# Shaping a nanobody to a helix and loop of a DUF2845 protein

A phenylalanine projects from a helix of the DUF2845 domain-containing protein of Pseudomonas, and the starting nanobody settles over it. The structures and effects on binding described here are presumably sensible estimates from a structure prediction model, and none has been measured.

Target sequence: MTTSFTLRVLLGVGLLSLTCAAQASSLRCGSQLISVGDRAFEVQQKCGVPVSQDVIGSKETFNSTYRRSEEVRVEEWIYGPDHGMYQYLRFEGGRLVRIDSQRQR

Starting nanobody: QVQLQESGGGLVQAGGSLRLSCAASGSISIIIGTGWYRQAPGKQRELLASITNNGYTMYADSVKDRFTISRDNAKNTVYLQINSLKPEDTAVYYCNSNVRLYSGSVKQYWGQGTQVTVSS

The predicted pose of the binder on its target:
């Protein structure tokens, strides 16, 4: 059944083209720049108050000073919409670790 | 037009308290969030505290024992209670708010600032 491979129509390909998420190491807020590694207060100082700010969980990480695992808070901040784009910022232990840009769909 | 107006500053002796207000007026649907900042002469503006409309708060370590942020959504007003004031708290205090307009747009605004002067 050669037609069976209409399956690979490859449905995945079409769907993937609809995702517009992007990950960045920095974000411009007006004339100022924030970067992965920045402290949460520095981000808010430069970018202002986010439209959403939630504690979304915790993460176990290794503390090299005490050579022990410890639990740190994970926060998600959302900025936008700005020209239809949202910026999702992930903080772990008070540090910016990820910036994802998404168009609202 | 949207306008943010700070009030409640003034001259106060060390150890005293002030309550700062940030009142929003104009064609506003809702205040989404507000931050209080200050800037002393020759220094960079620093974030002190922030609050979102869902009640999340954040404080700078240097002030978290002395300052309290709160809001009154019915009055479109955010407050900063500043206690146990020290001369190094002398600065112009600003509010910065993200607001949703009746159009549905979200815009960020700054107030004009209110002077706080703490005498020894």
């Amino acid at each position: 059944m050669t037609t069976s491979f209409t399956l690979r129509v490859l449905l995945g390909v079409g769907l993937l083209s609809l995702t517009c998420a992007a990950q960045a190491s920095s974000l411009r807020c007006g004339s100022q720049l924030i970067s992965v590694g920045d402290r949460a207060f520095e981000v808010q100082q430069k970018c202002g108050v986010p439209v959403s700010q939630d504690v979304i969980g915790s993460k176990e990480t290794f503390n090299s000073t005490y050579r022990r695992s410890e639990e740190v808070r994970v926060e998600e901040w959302i900025y936008g919409p700005d020209h239809g784009m949202y910026q999702y910022l992930r903080f772990e232990g008070g540090r910016l670790v990820r910036i994802d840009s998404q168009r609202q769909r | 037009q949207v306008q943010l107006q700070e009030s409640g500053g003034g001259l106060v002796q060390a150890g005293g308290s002030l309550r700062l207000s940030c009142a929003a007026s104009g064609s506003i649907s809702i205040i989404i969030g507000t931050g209080w900042y200050r800037q002393a002469p020759g220094k960079q503006r620093e974030l002190l505290a922030s609050i979102t409309n869902n009640g999340y708060t954040m404080y700078a370590d240097s002030v978290k024992d002395r300052f309290t942020i709160s809001r009154d959504n019915a009055k479109n007003t955010v407050y900063l209670q500043i206690n146990s004031l020290k001369p190094e708290d002398t600065a112009v205090y600003y509010c910065n708010s993200n607001v949703r307009l009746y159009s549905g747009s979200v815009k960020q605004y700054w107030g004009q600032g209110t002077q706080v002067t703490v005498s020894s």

Residues are numbered sequentially along each chain, not by an antibody scheme. The phenylalanine is target F41, covered by binder L47, M58 and A60. On the same helix, target Q44 forms hydrogen bonds with binder Y37 and S50. Binder I32, in CDR1, rests on target V51, while CDR3 lies near target V49 and the loop from G80 to G84. Each variant is made from the best design so far, the incumbent, and compared with it.

## CDR3 beside target V49 and P81

The first mutation, N98I, replaces a binder asparagine that hydrogen-bonds to the backbone of target V49. Predicted binding is essentially unchanged. The isoleucine packs against target V49 and V51, so hydrophobic contact seems to repay the lost bond without adding more. The starting design remains the incumbent.

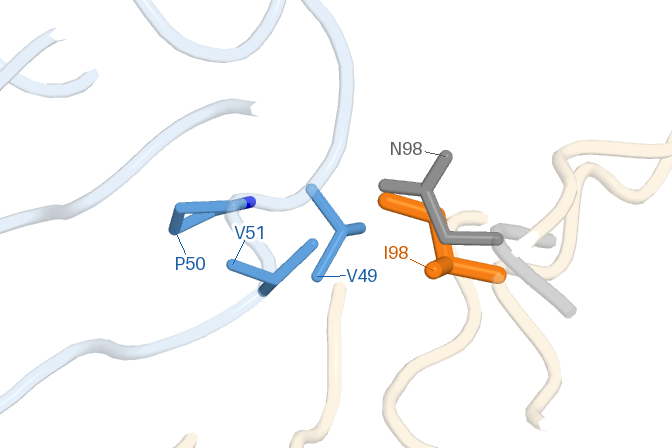
Binder N98I beside target V49, P50 and V51, with the old side chain gray, the new one orange and the target's residues blue. Dashes in these pictures mark polar contacts in a single prediction; a bond that most other predictions lack is treated as absent in the text.

Binder V106 only grazes target V51 and P81. With V106A, the modelled interaction gets much stronger, and this variant becomes the incumbent. The alanine sits against target G80, and its backbone hydrogen-bonds to that of P81. Binder K107 gains a salt bridge to target D82, and Y37 a bond to the backbone of target Q45, although M58 leaves target A40. The smaller side chain may help this version of CDR3 settle against the target loop.

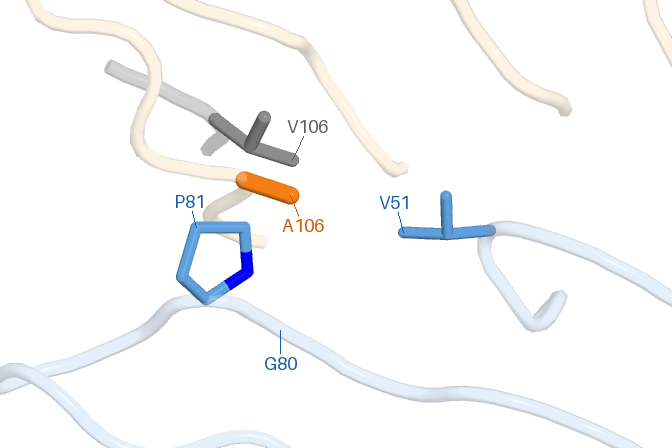
Binder V106A near target V51, G80 and P81.

The next variant pairs A106W, at that alanine against target G80 and P81, with R100L, at an arginine on the fringe of target V51, G80 and P81. The modelled interface deteriorates sharply. The tryptophan reaches target Y79, G80 and D82, while the leucine just brushes P81. The pose shifts, and despite new hydrogen bonds, the K107 salt bridge and the bonds from binder Y37 and L47 to target Q45 disappear. The large ring may displace the binder, but the mutations cannot be judged separately.

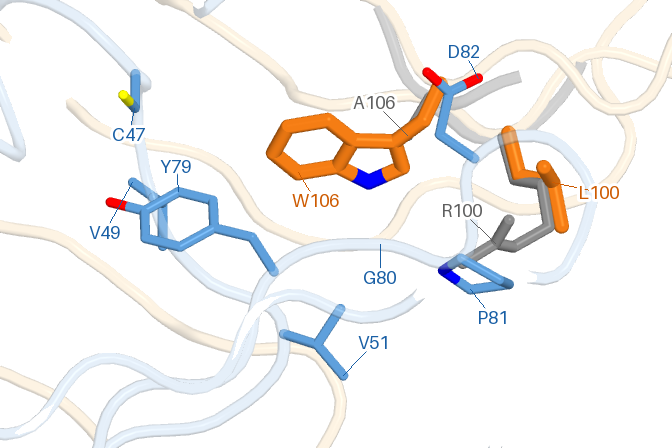
Binder A106W and R100L near target C47, V49, V51 and Y79 to D82, with the old binder laid onto the new pose.

## The margins of CDR1 and CDR3

Binder T34, in CDR1, makes only glancing contact with target V49. T34L is predicted to be very damaging. Leucine touches V49 no more closely, yet the Y37 bond to target Q45 and the K107 salt bridge are lost. Such distant effects suggest that threonine supports the binder's own shape.

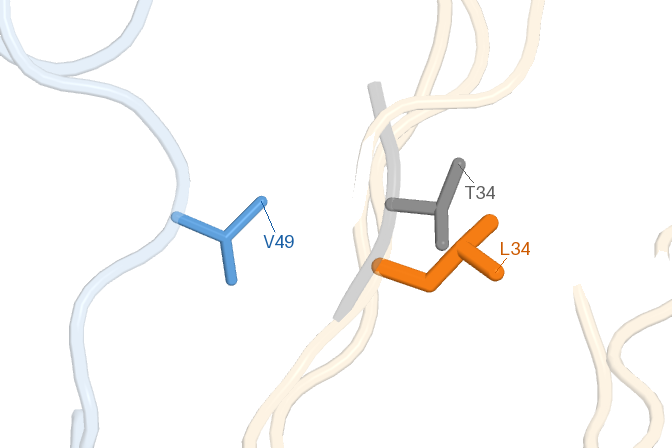
Binder T34L beside target V49.

T34Y changes the same threonine, together with G104T at a CDR3 glycine that skims target P81. Predicted binding is greatly reduced. Both new residues stay peripheral, and the same Y37 bond and salt bridge vanish, although binder R45 gains a bond to target Q45 and M58 regains target A40. Either mutation could be responsible.

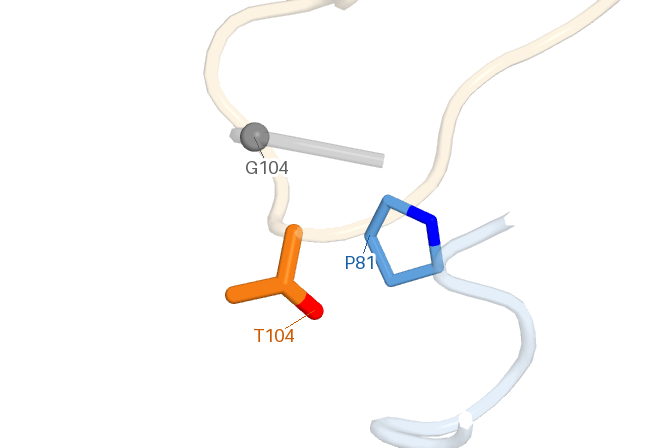
Binder G104T beside target P81.

T34V keeps the shape of the threonine near target V49 but exchanges its hydroxyl for a methyl group. The modelled interaction gets far weaker. Valine still hardly meets V49. Binder T52 and N96 find new contacts, but the Y37 bond and salt bridge go again, along with the bond from binder Q108 to target C47. Shape alone appears insufficient, which points to a role for the hydroxyl.

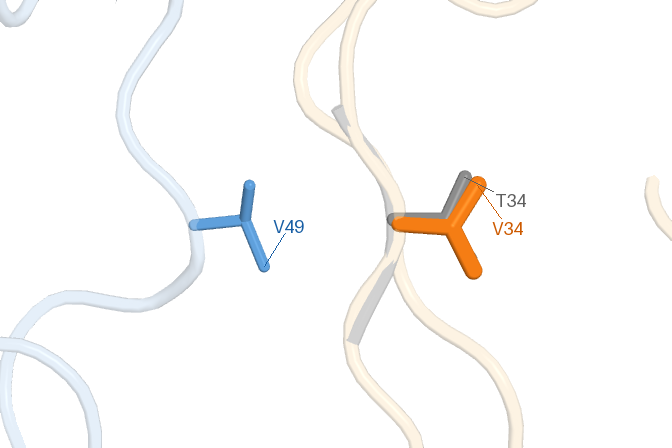
Binder T34V beside target V49, with the old binder laid onto the new pose.

Q108T shortens the CDR3 glutamine that hydrogen-bonds to the backbone of target C47. A large drop in predicted binding follows. Threonine finds no lasting contact and the pose shifts. Binder N98 trades its bond to target V49 for packing on V51, and Y37 and L47 lose their bonds to target Q45. Glutamine's reach probably helps hold the binder in register.

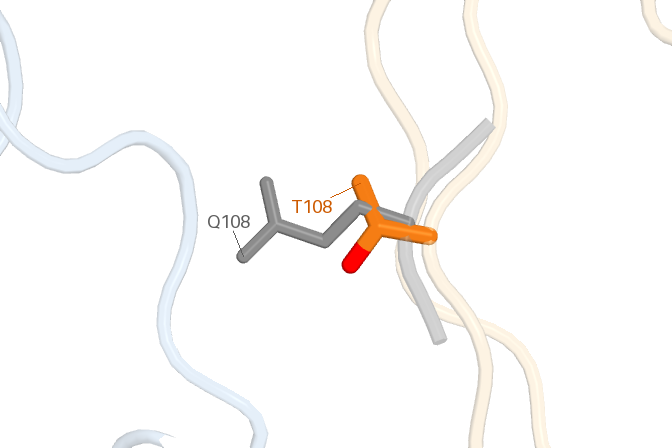
Binder Q108T, with the old binder laid onto the new pose.

G104I places a branched side chain on the glycine at the edge of target P81. Here the modelled interface deteriorates badly. Isoleucine makes no stable contact, and although binder M58 regains target A40, the A106 bond to P81 and the Y37 and L47 bonds to target Q45 are lost. Branching next to the backbone may restrict how CDR3 bends.

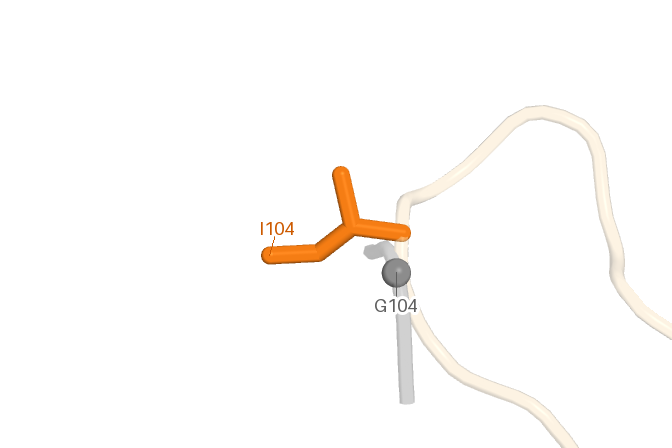
Binder G104I in close-up.

## Around target V49 and the G80 to G84 loop

G33K alters a CDR1 glycine that lightly touches target V49, and A106I accompanies it at the alanine against target G80 and P81. The pair is predicted to be severely damaging. No reliable pose emerges, so contacts cannot explain the result or divide the blame.

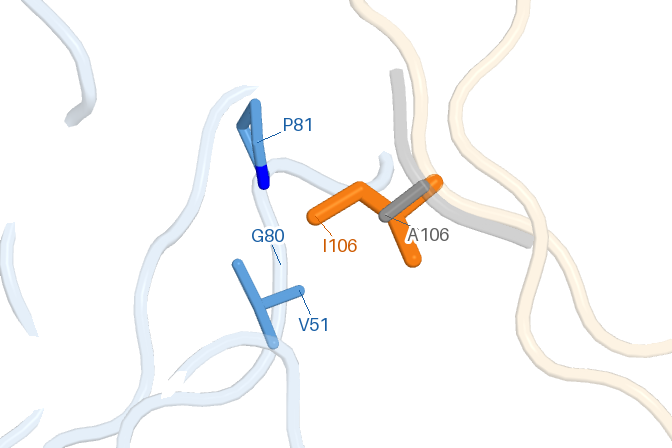
Binder A106I near target V51, G80 and P81, with the variant laid onto the earlier design's pose.

N98Y puts an aromatic ring in place of the asparagine bonded to the backbone of target V49. Predicted binding falls steeply, and the binder's placement is again uncertain. Since isoleucine is tolerated here, losing the hydrogen bond is unlikely to be the whole cause. The rigid ring may simply not fit.

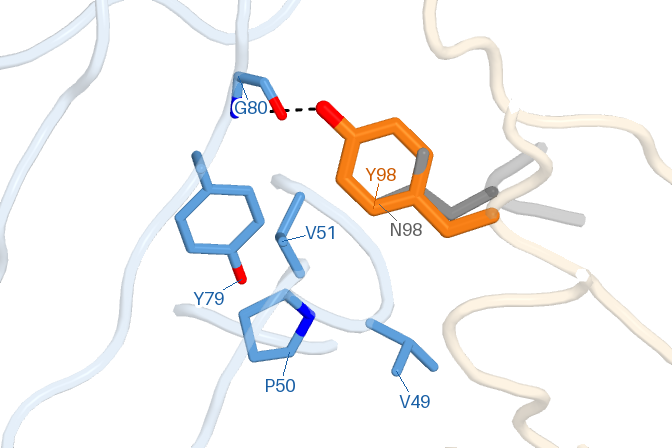
Binder N98Y near target V49, P50, V51, Y79 and G80.

Binder S105 has little contact beyond brushing target P81. With S105E, predicted binding is improved, and the variant takes over as incumbent, retaining A106. The glutamate packs on target D82 and hydrogen-bonds to the backbone of H83 and G84. Backbone NH groups are good partners for a carboxylate, and these bonds apparently outweigh repulsion from the negative D82.

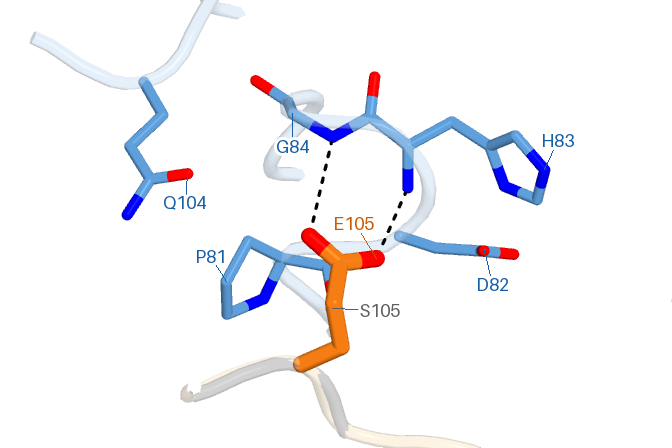
Binder S105E near target P81, D82, H83, G84 and Q104.

T34S keeps the hydroxyl of the threonine near target V49 and removes its methyl group. The modelled interaction becomes much weaker. Serine remains marginal to V49, and the only gain is a bond from binder Q108 to that residue's backbone, so the contacts do not explain the decline. Taken with T34V, the result suggests that both hydroxyl and methyl matter.

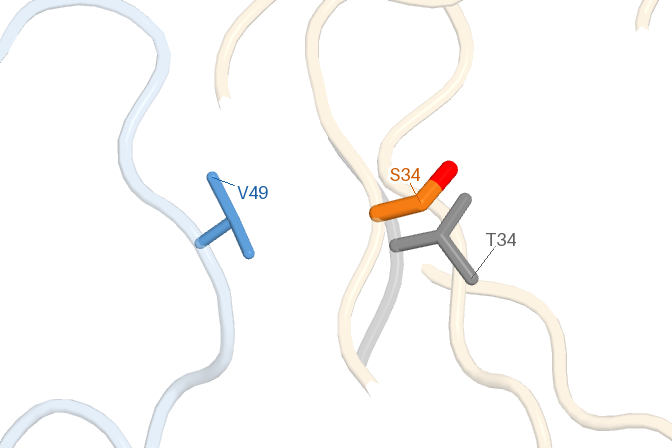
Binder T34S beside target V49.

G33Y adds a large side chain to the neighbouring glycine, also just within reach of target V49. Predicted binding is drastically reduced, and no dependable pose remains. CDR1 may need glycine's small size or backbone freedom, which would also fit the variant containing G33K.

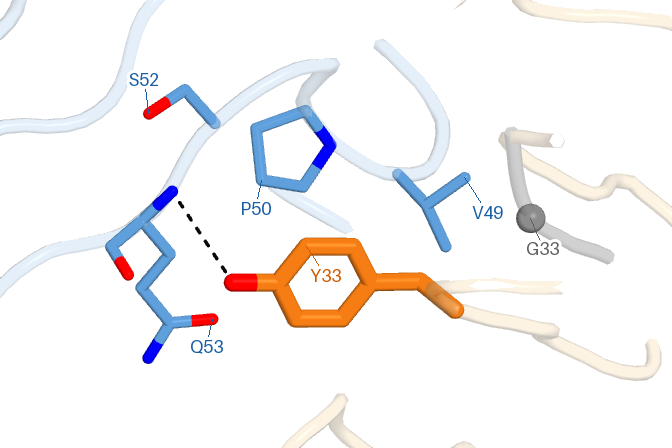
Binder G33Y near target V49, P50, S52 and Q53.

## CDR2 at target Q53 and the central strands

Y56L changes a CDR2 tyrosine that now only grazes target Q53, while N98M replaces the asparagine bonded to target V49. The modelled interface improves, and both mutations join the incumbent. Leucine stays at the edge of Q53, whereas methionine packs on target V49 and Y79. Its flexible chain may fit where a tyrosine cannot and reach farther than isoleucine, but neither mutation is tested alone, so the gain belongs to the pair.

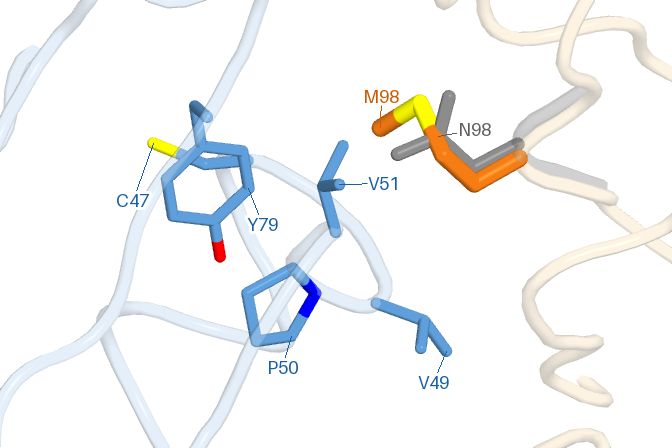
Binder N98M near target C47, V49, P50, V51 and Y79.

The following variant combines T34I and L56M, at residues in faint contact with target V49 and Q53 respectively. Predicted binding is reduced. Methionine now packs on Q53 and binder A106 renews its packing on target G80, while isoleucine stays marginal. These added contacts do not account for the decline. The other results at position 34 make T34I the likelier cause, though it is not isolated.

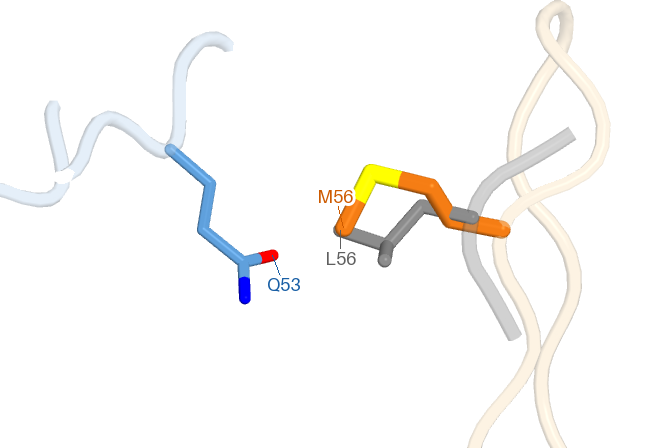
Binder L56M beside target Q53.

## The rim of the target loop

G104L revisits the glycine that skims target P81. The mutation is predicted to be tolerated, with no advantage, and the incumbent stays. Leucine hardly touches P81 either. It branches farther from the backbone than isoleucine, which may explain their different outcomes, but the incumbent has also changed between the two tests.

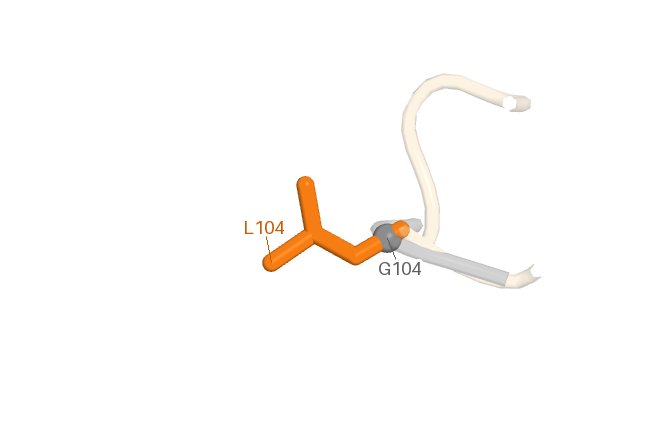
Binder G104L in close-up.

A106V restores valine in place of the alanine whose backbone bonds to target P81. Predicted binding is about the same, so alanine is kept. Valine preserves that bond and packs on target V51 and G80, while binder M98 moves from target V49 to G48. The earlier benefit of alanine thus seems to depend on context. With E105 and M98 present, CDR3 may be seated well enough to accept either residue.

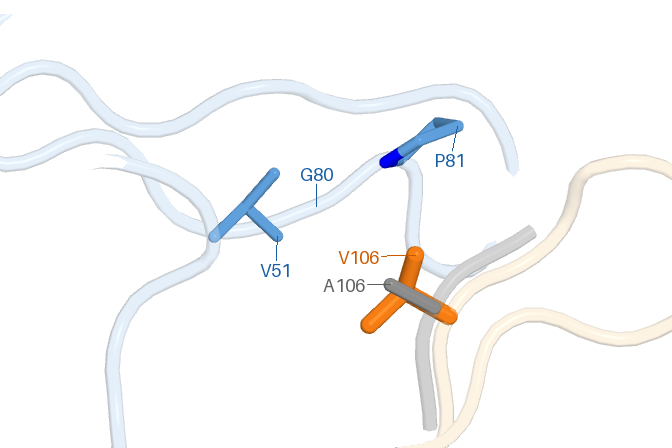
Binder A106V near target V51, G80 and P81.

## What the target favors

The best design overall carries Y56L, N98M, S105E and V106A. Its interface is modelled with confidence, and its predicted binding is far better than that of the starting nanobody.

Final nanobody: QVQLQESGGGLVQAGGSLRLSCAASGSISIIIGTGWYRQAPGKQRELLASITNNGLTMYADSVKDRFTISRDNAKNTVYLQINSLKPEDTAVYYCNSMVRLYSGEAKQYWGQGTQVTVSS

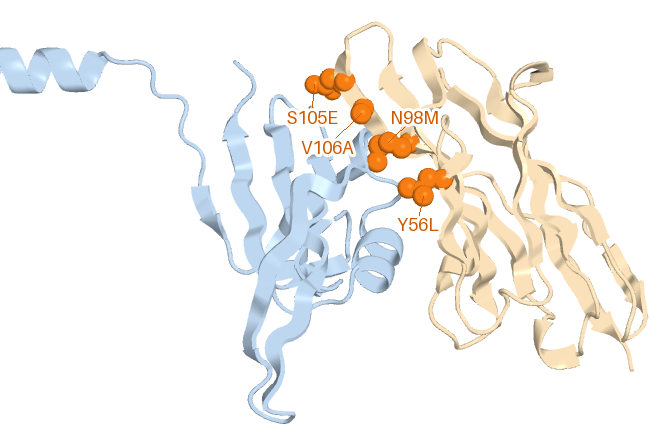
The final complex, with the target pale blue, the binder pale orange and the side chains that differ from the start shown as orange spheres.

At the target helix, the modelled interface rests on hydrophobic binder residues L47, M58 and A60 over F41, with Y37 and S50 supplying hydrogen bonds around Q44 and Q45. Binder I32 covers target V51. These positions are never mutated, so their best side chains remain unknown.

In CDR3, the predictions favor a flexible hydrophobic residue at 98 against target V49 and Y79, at least alongside L56, and a glutamine at 108 long enough to reach the backbone of target C47. Along the target loop, they favor glutamate at binder 105 for the backbone of H83, a small residue at 106 whose backbone pairs with P81, and a retained lysine at 107 opposite D82.

They argue against tyrosine at binder 98, isoleucine at 104, shortening Q108 and, less conclusively, tryptophan at 106. Above all, they favor leaving binder G33 and T34 alone: both scarcely touch the target, yet every variant that changes either has weaker predicted binding.